# Editing a helical minibinder against an FkbM family methyltransferase

This site on an FkbM family methyltransferase from an Acidimicrobiales bacterium poses a mixed chemical problem. A binder has to cover an alanine-rich helix, largely nonpolar strands and a proline-rich loop, while accommodating the charged side chains and exposed backbone among them.

Target sequence: MDRWTPKRMKYLKRRLGLNPRTILDVGVARGTPTLYEAFPNKRYLLIEPLDVYADAIETIVENHHATWIRKAAGAAPGNLQFHHDVAKPALSSFHDKTPLEGSSGDVRTVDVEVDTLDNIVASTSVRGPFGLKIDTEGHELDVLRGATNVLKDTEFIVAEVSVSRRFEGGYAFSEFIAECAANGFHLVDVLKIAPNRLDGPPPKFMDLFFAKKRWDADATGG

Starting binder: MTKKEERQKLKKKFKKILDKAKKEYKKSGGNDKELKEAFYKLRSEFVEFAQDLETLYLEEKKE

Co-folded model of the target and the binder:
């Protein structure tokens, strides 16, 4: 059963005693309504480099206590080419796609500004504790590597993590788990699983929930 | 057990979880809903695998 829902997120919030002041939404695209519903009345930083999502993001800014940062979060400051799928924007990525991930064939490149999450947060007035969402289509490990200071004051991470290698130059599933562990985060829940059908290979990705508190076995609603 | 042996054991554990899901998928007649349900039945095993991997990594980091 898919648990990427407001009900499940509110349960995790309550069970783990989560109370971030600010939520960092990295890879916003058209929005993350599950978070907005589960964590109402919080400050949001919306970190999304692509102007194709401007109308959706500006609507979020109008309806929530949110600021749009027109940058990608990564391991170091710079500029990177983003491979934009014109017919299917959700297939856009920083990395060339492997045959497994697929493509519409109408891919264009866009230069995007990259900064570390540490620098982004330092350039604003927001304060922790933080909640962190990461969905950057293959860039998720780099986001963590640029967030060394932010992660010290972060209560949870929810991330779309590749299981099958979806992108050339991408990270392995175990690398993401290890990076979380190095920053004191433990996998608490598997919220969503994207199957890779037809040939029966491993899933494409999972939406994973990490926290610094270990999940107690005695949870009645879990 | 050596660190190499522990890593190999974890690789086998992850493969077994995936094989269990594929087996349930085949028994169910093989649509996307049934594939998702097969993986969700093994959710706790994925969490356990991740905890084992965390333990191994933290022990290697202390070295």
């Amino acid at each position: 059963m898919d648990r990427w829902t407001p009900k499940r997120m509110k349960y995790l919030k309550r069970r783990l005693g989560l109370n971030p002041r600010t939520i960092l939404d990295v890879g916003v695209a058209r929005g993350t309504p599950t978070l907005y519903e589960a964590f109402p009345n919080k400050r949001y930083l919306l970190i999304e480099p692509l102007d194709v999502y401007a109308d959706a993001i500006e609507t979020i800014v109008e309806n929530h206590h949110a600021t749009w940062i027109r940058k990608a979060a990564g391991a170091a400051p710079g500029n990177l080419q983003f491979h934009h799928d014109v017919a299917k924007p959700a297939l856009s990525s920083f990395h060339d796609k492997t045959p497994l991930e697929g493509s519409s064939g109408d891919v264009r490149t866009v230069d995007v500004e990259v900064d570390t999450l540490d620098n982004i947060v330092a350039s604003t007035s927001v304060r922790g504790p933080f909640g962190l969402k990461i969905d950057t289509e293959g860039h998720e490990l780099d986001v963590l590597r640029g967030a060394t200071n932010v992660l010290k004051d972060t209560e949870f991470i929810v991330a779309e993590v590749s299981v099958s290698r979806r992108f050339e130059g991408g990270y392995a599933f175990s690398e993401f788990i290890a990076e979380c562990a190095a920053n004191g985060f433990h996998l608490v829940d598997v919220l969503k699983i994207a199957p890779n059908r037809l040939d029966g290979p491993p899933p494409k990705f999972m939406d994973l929930f990490f926290a610094k508190k270990r999940w107690d076995a005695d949870a009645t609603g879990g | 057990m050596t660190k190499k042996e522990e890593r190999q054991k974890l690789k086998k554990k992850f493969k077994k979880i995936l094989d269990k899901a594929k087996k349930e998928y085949k028994k169910s007649g093989g649509n996307d809903k049934e594939l998702k349900e097969a993986f969700y039945k093994l959710r706790s095993e994925f969490v356990e695998f991740a905890q084992d991997l965390e333990t191994l990594y933290l022990e290697e980091k202390k070295e």

The binder has 63 residues in two helices, and helix 2 makes most of the initial contacts. Nothing here is measured at the bench: each structure is predicted, and each effect is judged from the computed interface. Every round edits the incumbent, the best design so far.

## Round 1: E54Y/Y57V

With E54Y/Y57V in helix 2, the modelled interaction gets weaker. In the incumbent, Glu54 hydrogen bonds to the target's His186 and Leu187 backbone, while Tyr57 covers target Ala178 and Ala182. The variant cannot be placed reliably, so its contacts are unknown and neither edit can be singled out.

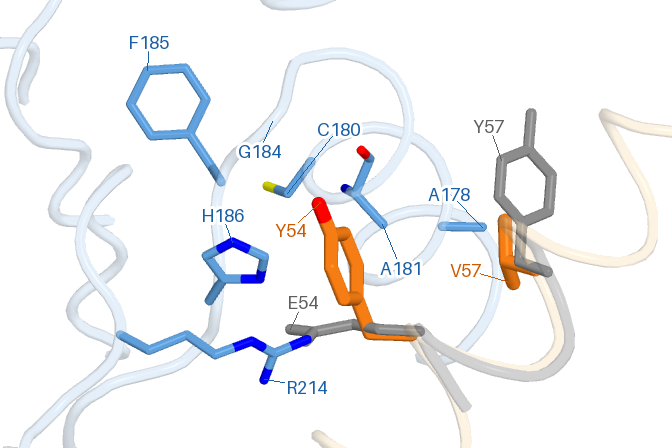
E54Y/Y57V overlaid on the incumbent's pose, with old side chains gray, new ones orange, and target residues including Ala178, Ala181 and His186 blue. The close-ups each come from a single predicted structure, whose polar contacts are dashed; the text counts only contacts that most of the models share.

## Round 2: K36F/F39K/R43Y/Y57G

K36F/F39K/R43Y/Y57G weakens the modelled interaction. These helix 2 edits remove Arg43's salt bridge to target Asp189, Phe39's ring from target Ile193 and Pro203, Lys36 from target Pro195, and Tyr57 from the target helix. No dependable pose emerges. Losing an ion pair and putting charge on a nonpolar patch are both plausible causes.

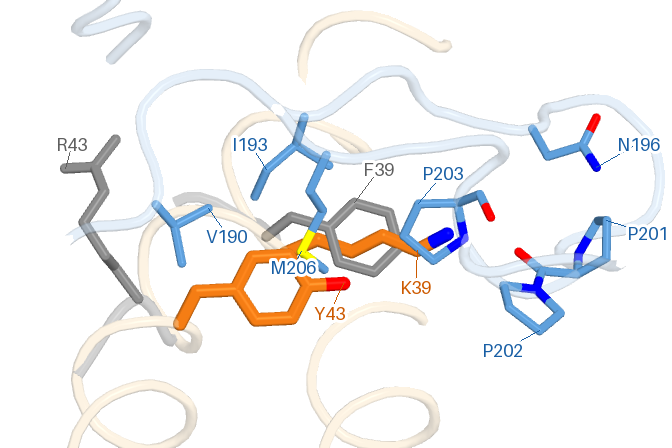
R43Y and F39K overlaid on the incumbent's pose, near target Val190, Ile193 and Pro203.

## Round 3: E54Y/L58Q

E54Y/L58Q leaves the modelled interaction about level, and the incumbent stays. Binder Tyr54 keeps a hydrogen bond to target His186 and extends over Gly184 and Phe185, but gives up the bond to the Leu187 backbone. Binder Gln58 bonds to the backbone of target Ala181, which leucine only grazes. Gains and losses may cancel.

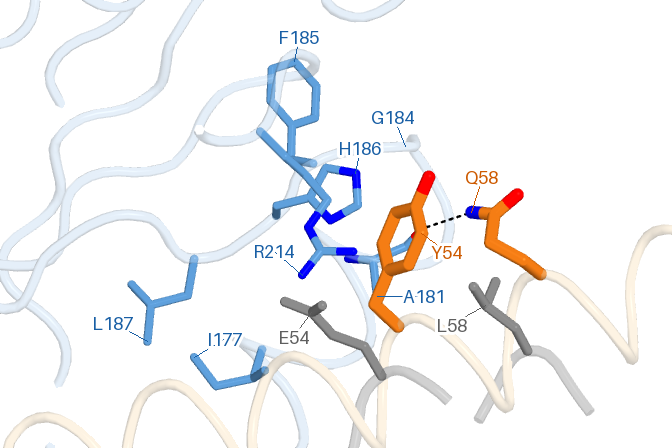
E54Y/L58Q beside target Ala181, Gly184, Phe185 and His186.

## Round 4: K15E

After K15E in helix 1, the modelled interaction is weaker. Binder Lys15 has no persistent target partner, and the charge-reversed variant has no trustworthy placement. The contacts do not explain this result.

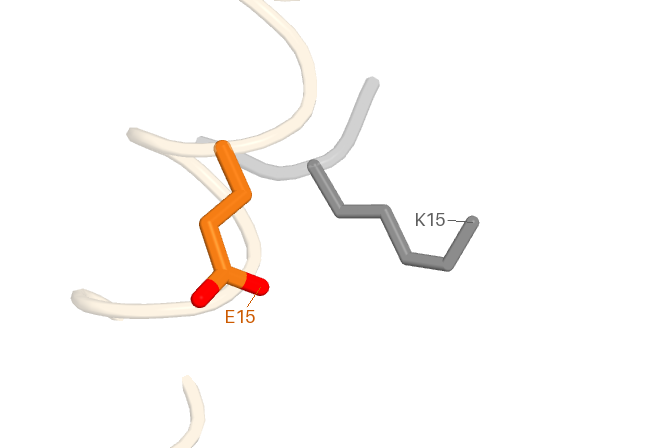
K15E, with no target residue near enough to draw.

## Round 5: L58Q

On its own, L58Q makes the modelled interaction weaker. Binder Leu58 only brushes target Ala181, and the variant's pose is too uncertain to show what glutamine does. Comparison with round 3 suggests that Tyr54 offsets a cost of Gln58 in this background.

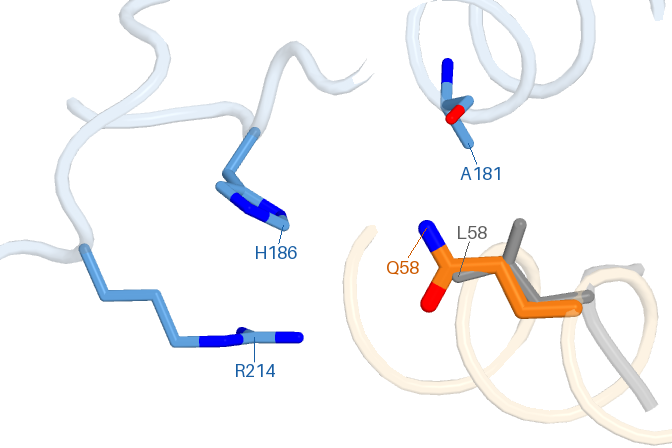
L58Q overlaid on the incumbent's pose, near target Ala181, His186 and Arg214.

## Round 6: Y40W

Y40W in helix 2 makes no clear difference to the modelled interaction and is not kept. Tyrosine hydrogen bonds to the backbone of target Ile193, whereas tryptophan loses that bond and reaches target Val190 and Leu191. Helix 1 gains some packing, but binder Arg43 loses its bonds to the target backbone, suggesting an even trade.

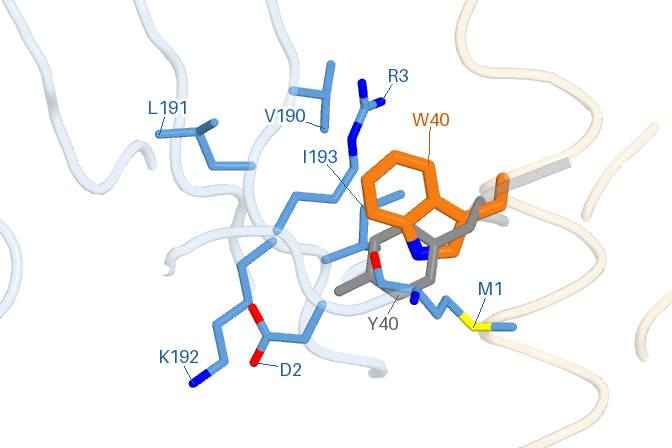
Y40W among target Met1, Arg3, Val190, Leu191 and Ile193.

## Round 7: F46W/E54W

The pair F46W/E54W gives a weaker modelled interaction. The incumbent's Phe46 rests on target Met206, and its Glu54 bonds to target His186. Two bulky indoles on helix 2 may be hard to accommodate, but without a reliable pose this remains a guess.

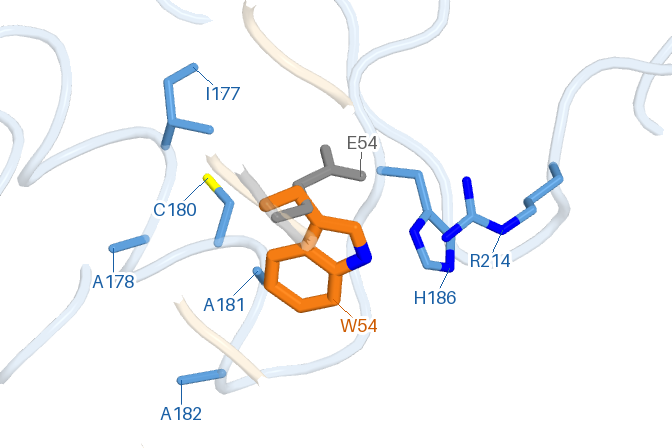
E54W overlaid on the incumbent's pose, near target Ile177, Ala181 and His186.

## Round 8: F46T/E54Y

With F46T/E54Y, the modelled interaction gets much stronger, and this variant becomes the incumbent. The pose shifts. Binder Thr46 touches target Phe173 and Val190 as well as Met206, while binder Tyr54 replaces glutamate's hydrogen bonds with broader packing across target Ala181, Gly184, Phe185 and His186.

Elsewhere, binder Phe14 meets target Phe173, and binder Asp32 and Leu35 lose packing against the target loop. A smaller residue at 46 may let helix 2 settle differently, though F46T is not tested alone and the gain belongs to the pair.

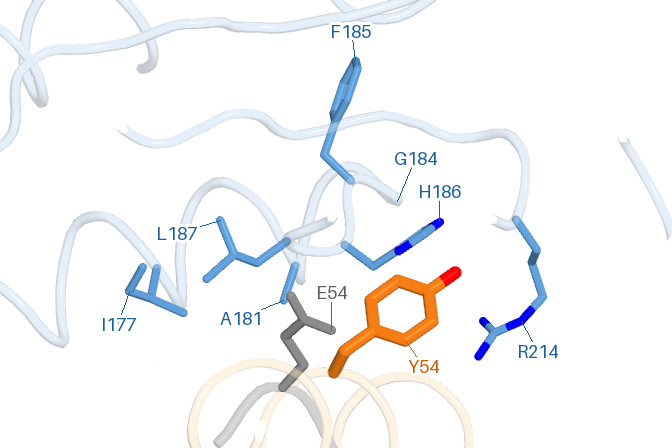
E54Y against target Ala181, Gly184, Phe185 and His186.

## Round 9: A21M/V47L

A21M/V47L strengthens the modelled interaction, and both edits carry forward. Binder Val47 scarcely reaches target Leu187 and Val190, whereas the longer leucine sits against both. Position 21 in helix 1 has no steady target contact before or after. Better coverage of the nonpolar strand is a reasonable explanation, but a contribution from Met21 cannot be excluded.

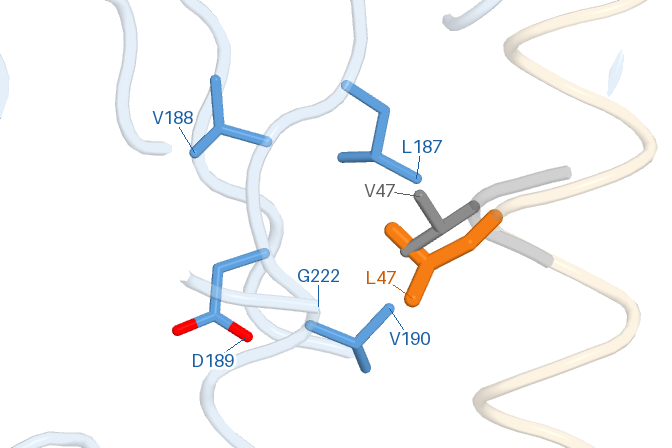
V47L beside target Leu187, Val188, Asp189 and Val190.

## Round 10: K11R/L18I

Under K11R/L18I in helix 1, the modelled interaction becomes much weaker. Binder Arg11 adds a hydrogen bond to target Ser174, and residue 18 moves from target Phe167 to Val163. The pose shifts, and binder Leu35 and Phe39 lose target Pro201 and Pro195, respectively. That rearrangement may outweigh the new bond, and either edit could cause it.

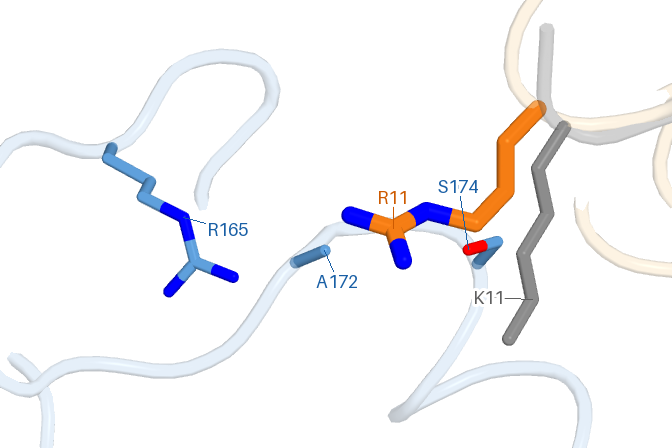
K11R near target Arg165, Ala172 and Ser174.

## Round 11: Y57V

Y57V alone yields a stronger modelled interaction and is kept. Valine covers the same target residues as tyrosine: Ala178, Ala181 and Ala182. Further along helix 2, binder Leu42, Leu47 and Ala50 gain contacts with target Ile193, Asp189 and Ile177, respectively. A compact side chain probably suits this shallow alanine surface. The same edit is part of the weaker pair in round 1, so context appears to matter.

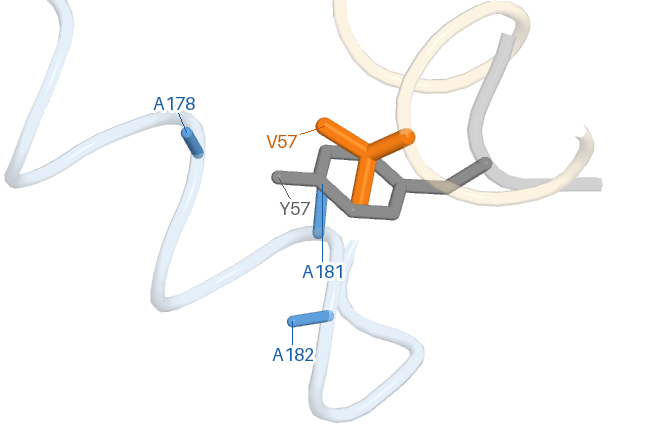
Y57V facing target Ala178, Ala181 and Ala182.

## Round 12: L42Y

With L42Y in helix 2, the modelled interaction gains strength, giving a new incumbent. Leucine lies against target Ile193, Pro203 and Met206, yet tyrosine only skims Ile193. The benefit may be indirect, through helix 1: binder Met21 now reaches target Ile193 and Met206, and binder Tyr25 also meets Ile193.

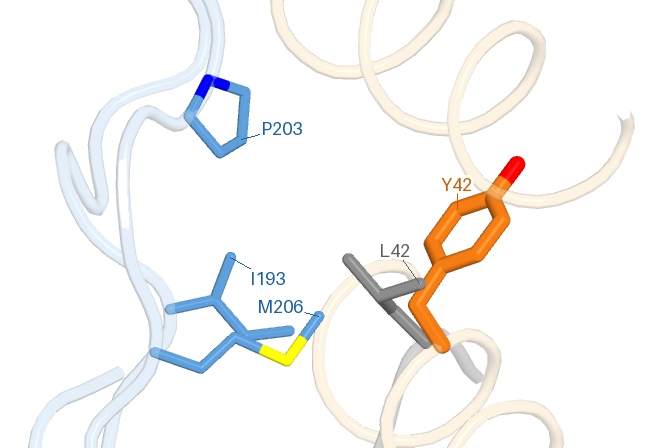
L42Y near target Ile193, Pro203 and Met206.

## Round 13: K11M

K11M sharply weakens the modelled interaction. Methionine lies against target Ser174 just as lysine does, and binder Ala50 even regains target Ile177. The edit removes a positive charge from helix 1, but the contacts offer no explanation for so large a drop.

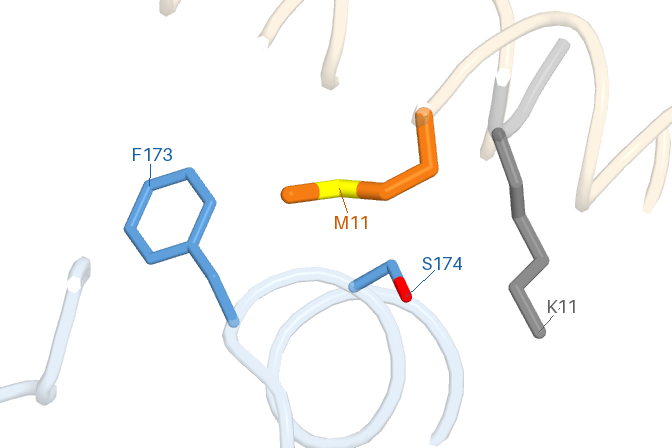
K11M beside target Phe173 and Ser174.

## Round 14: K11M/F14L/E24D/L58Q

Together, K11M/F14L/E24D/L58Q make the modelled interaction stronger, and all four enter the incumbent. Binder Leu14 keeps phenylalanine's contact with target Phe173 and adds Ser174, which binder Met11 also touches. Binder Gln58 hydrogen bonds to the target's Ala181 backbone, while Asp24, like the glutamate before it, hardly reaches target Leu198. Binder Lys27 gains a backbone-to-backbone bond with that leucine.

K11M and L58Q each weaken the modelled interaction when tried alone on earlier incumbents. Their effects seem to depend on the surrounding sequence, and no single edit can take the credit here.

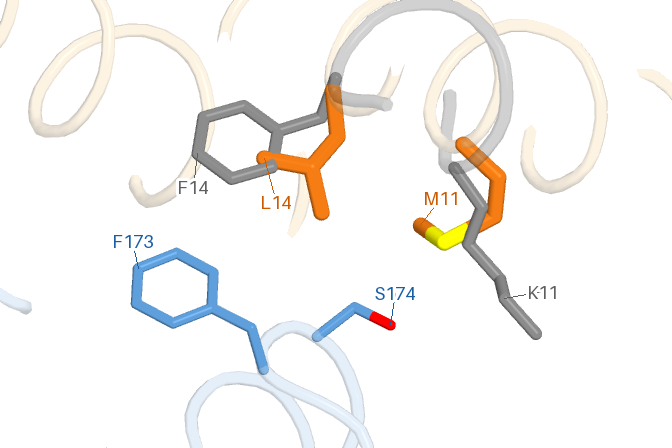
F14L and K11M next to target Phe173 and Ser174.

## Round 15: K26M/L47M

Following K26M/L47M, the modelled interaction is essentially unchanged, so neither edit is kept. Binder Met47 covers target Leu187, Val188 and Asp189 as leucine does, consistent with their similar size and nonpolar character. Binder Met26 rests on target Pro202, where lysine only grazes the loop, but the backbone bond between binder Lys27 and target Leu198 disappears.

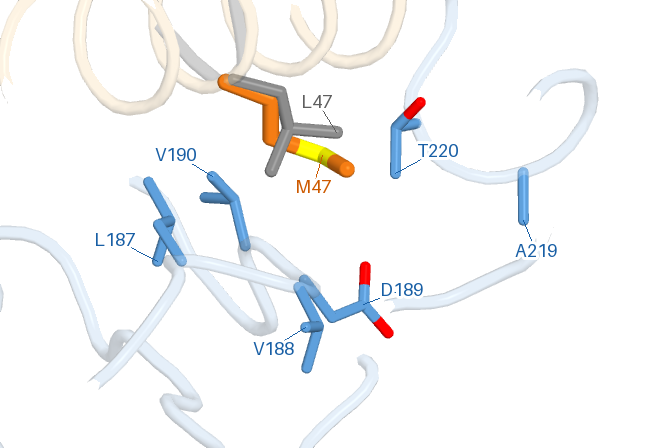
L47M along target Leu187, Val188, Asp189 and Val190.

## Round 16: K15E

Tried on this incumbent, K15E leaves the modelled interaction about the same and is not adopted. Neither side chain has a steady target partner, although binder Lys27 loses its bond to target Leu198. As in round 15, that bond appears dispensable. The penalty from round 4 does not recur, for reasons the contacts do not reveal.

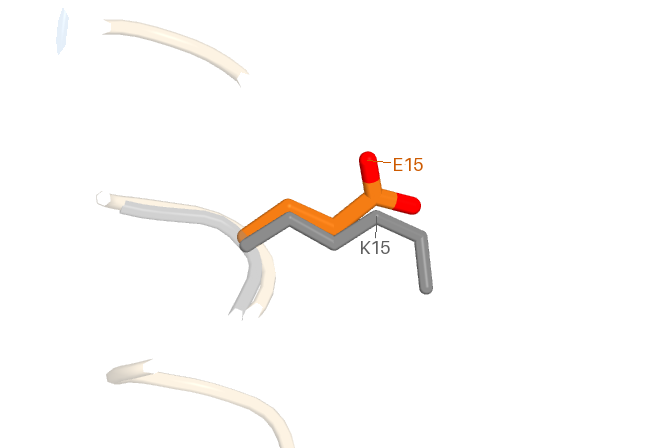
K15E on the binder, with no target residue within drawing range.

## Round 17: Q51F

With Q51F in helix 2, the modelled interaction gets far weaker, and the incumbent stands. Binder Gln51 hydrogen bonds to target His186 and Arg214. Phenylalanine can make neither bond and merely brushes target Asp216, while some contacts with the target loop are also lost. This polar patch probably needs a hydrogen-bonding partner.

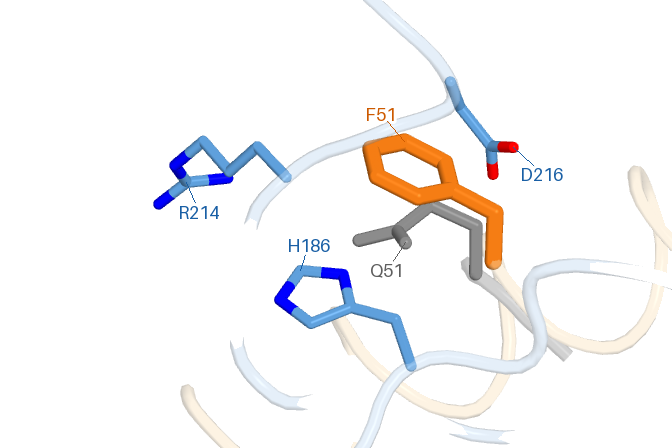
Q51F near target His186, Arg214 and Asp216.

## The resulting design

The best design is the incumbent from round 14, whose modelled interaction is much stronger than the starting binder's and whose interface is predicted with confidence. It carries K11M/F14L/A21M/E24D/L42Y/F46T/V47L/E54Y/Y57V/L58Q.

Final binder: MTKKEERQKLMKKLKKILDKMKKDYKKSGGNDKELKEAFYKYRSETLEFAQDLYTLVQEEKKE

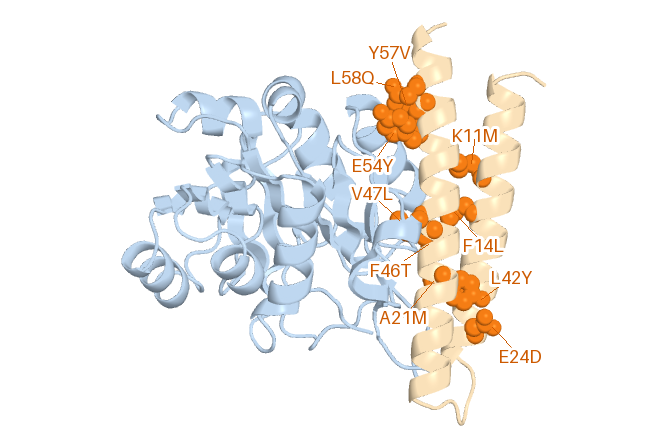
The final complex, with the target pale blue, the binder pale orange and side chains that differ from the start as orange spheres.

## What this target wants from a binder

The predictions favor a helix 2 face whose side chains match the local shape of the target. Compact Val57 suits the target's Ala178, Ala181 and Ala182, while leucine or methionine at binder position 47 covers the strand around target Leu187. Binder Thr46, against target Phe173 and Val190, is favored together with Tyr54, spread over target Ala181 through His186. Binder Phe39 and Leu53 remain in place throughout the kept designs, ending against target Ile193 and Ile177, respectively.

At polar spots, the predictions favor polar partners. The clearest case is binder Gln51, bonded to target His186 and Arg214. The final model also pairs binder Arg43 with target Asp189 and binder Gln58 with the Ala181 backbone, though neither is shown to help by itself. Helix 1 adds nonpolar cover, with Leu14 on target Phe173, and Met21 and Tyr25 on target Ile193 and Pro203. Tyrosine is preferred to leucine at binder position 42 despite making less direct contact.

The predictions disfavor phenylalanine at binder position 51, paired tryptophans at 46 and 54, and the combined edit that removes Phe39 and Arg43. Position 11 calls for caution, since replacing its lysine is favored only alongside the other edits of round 14. An added contact does not guarantee a stronger modelled interaction, and an edit's predicted effect is worth checking again whenever the rest of the binder changes.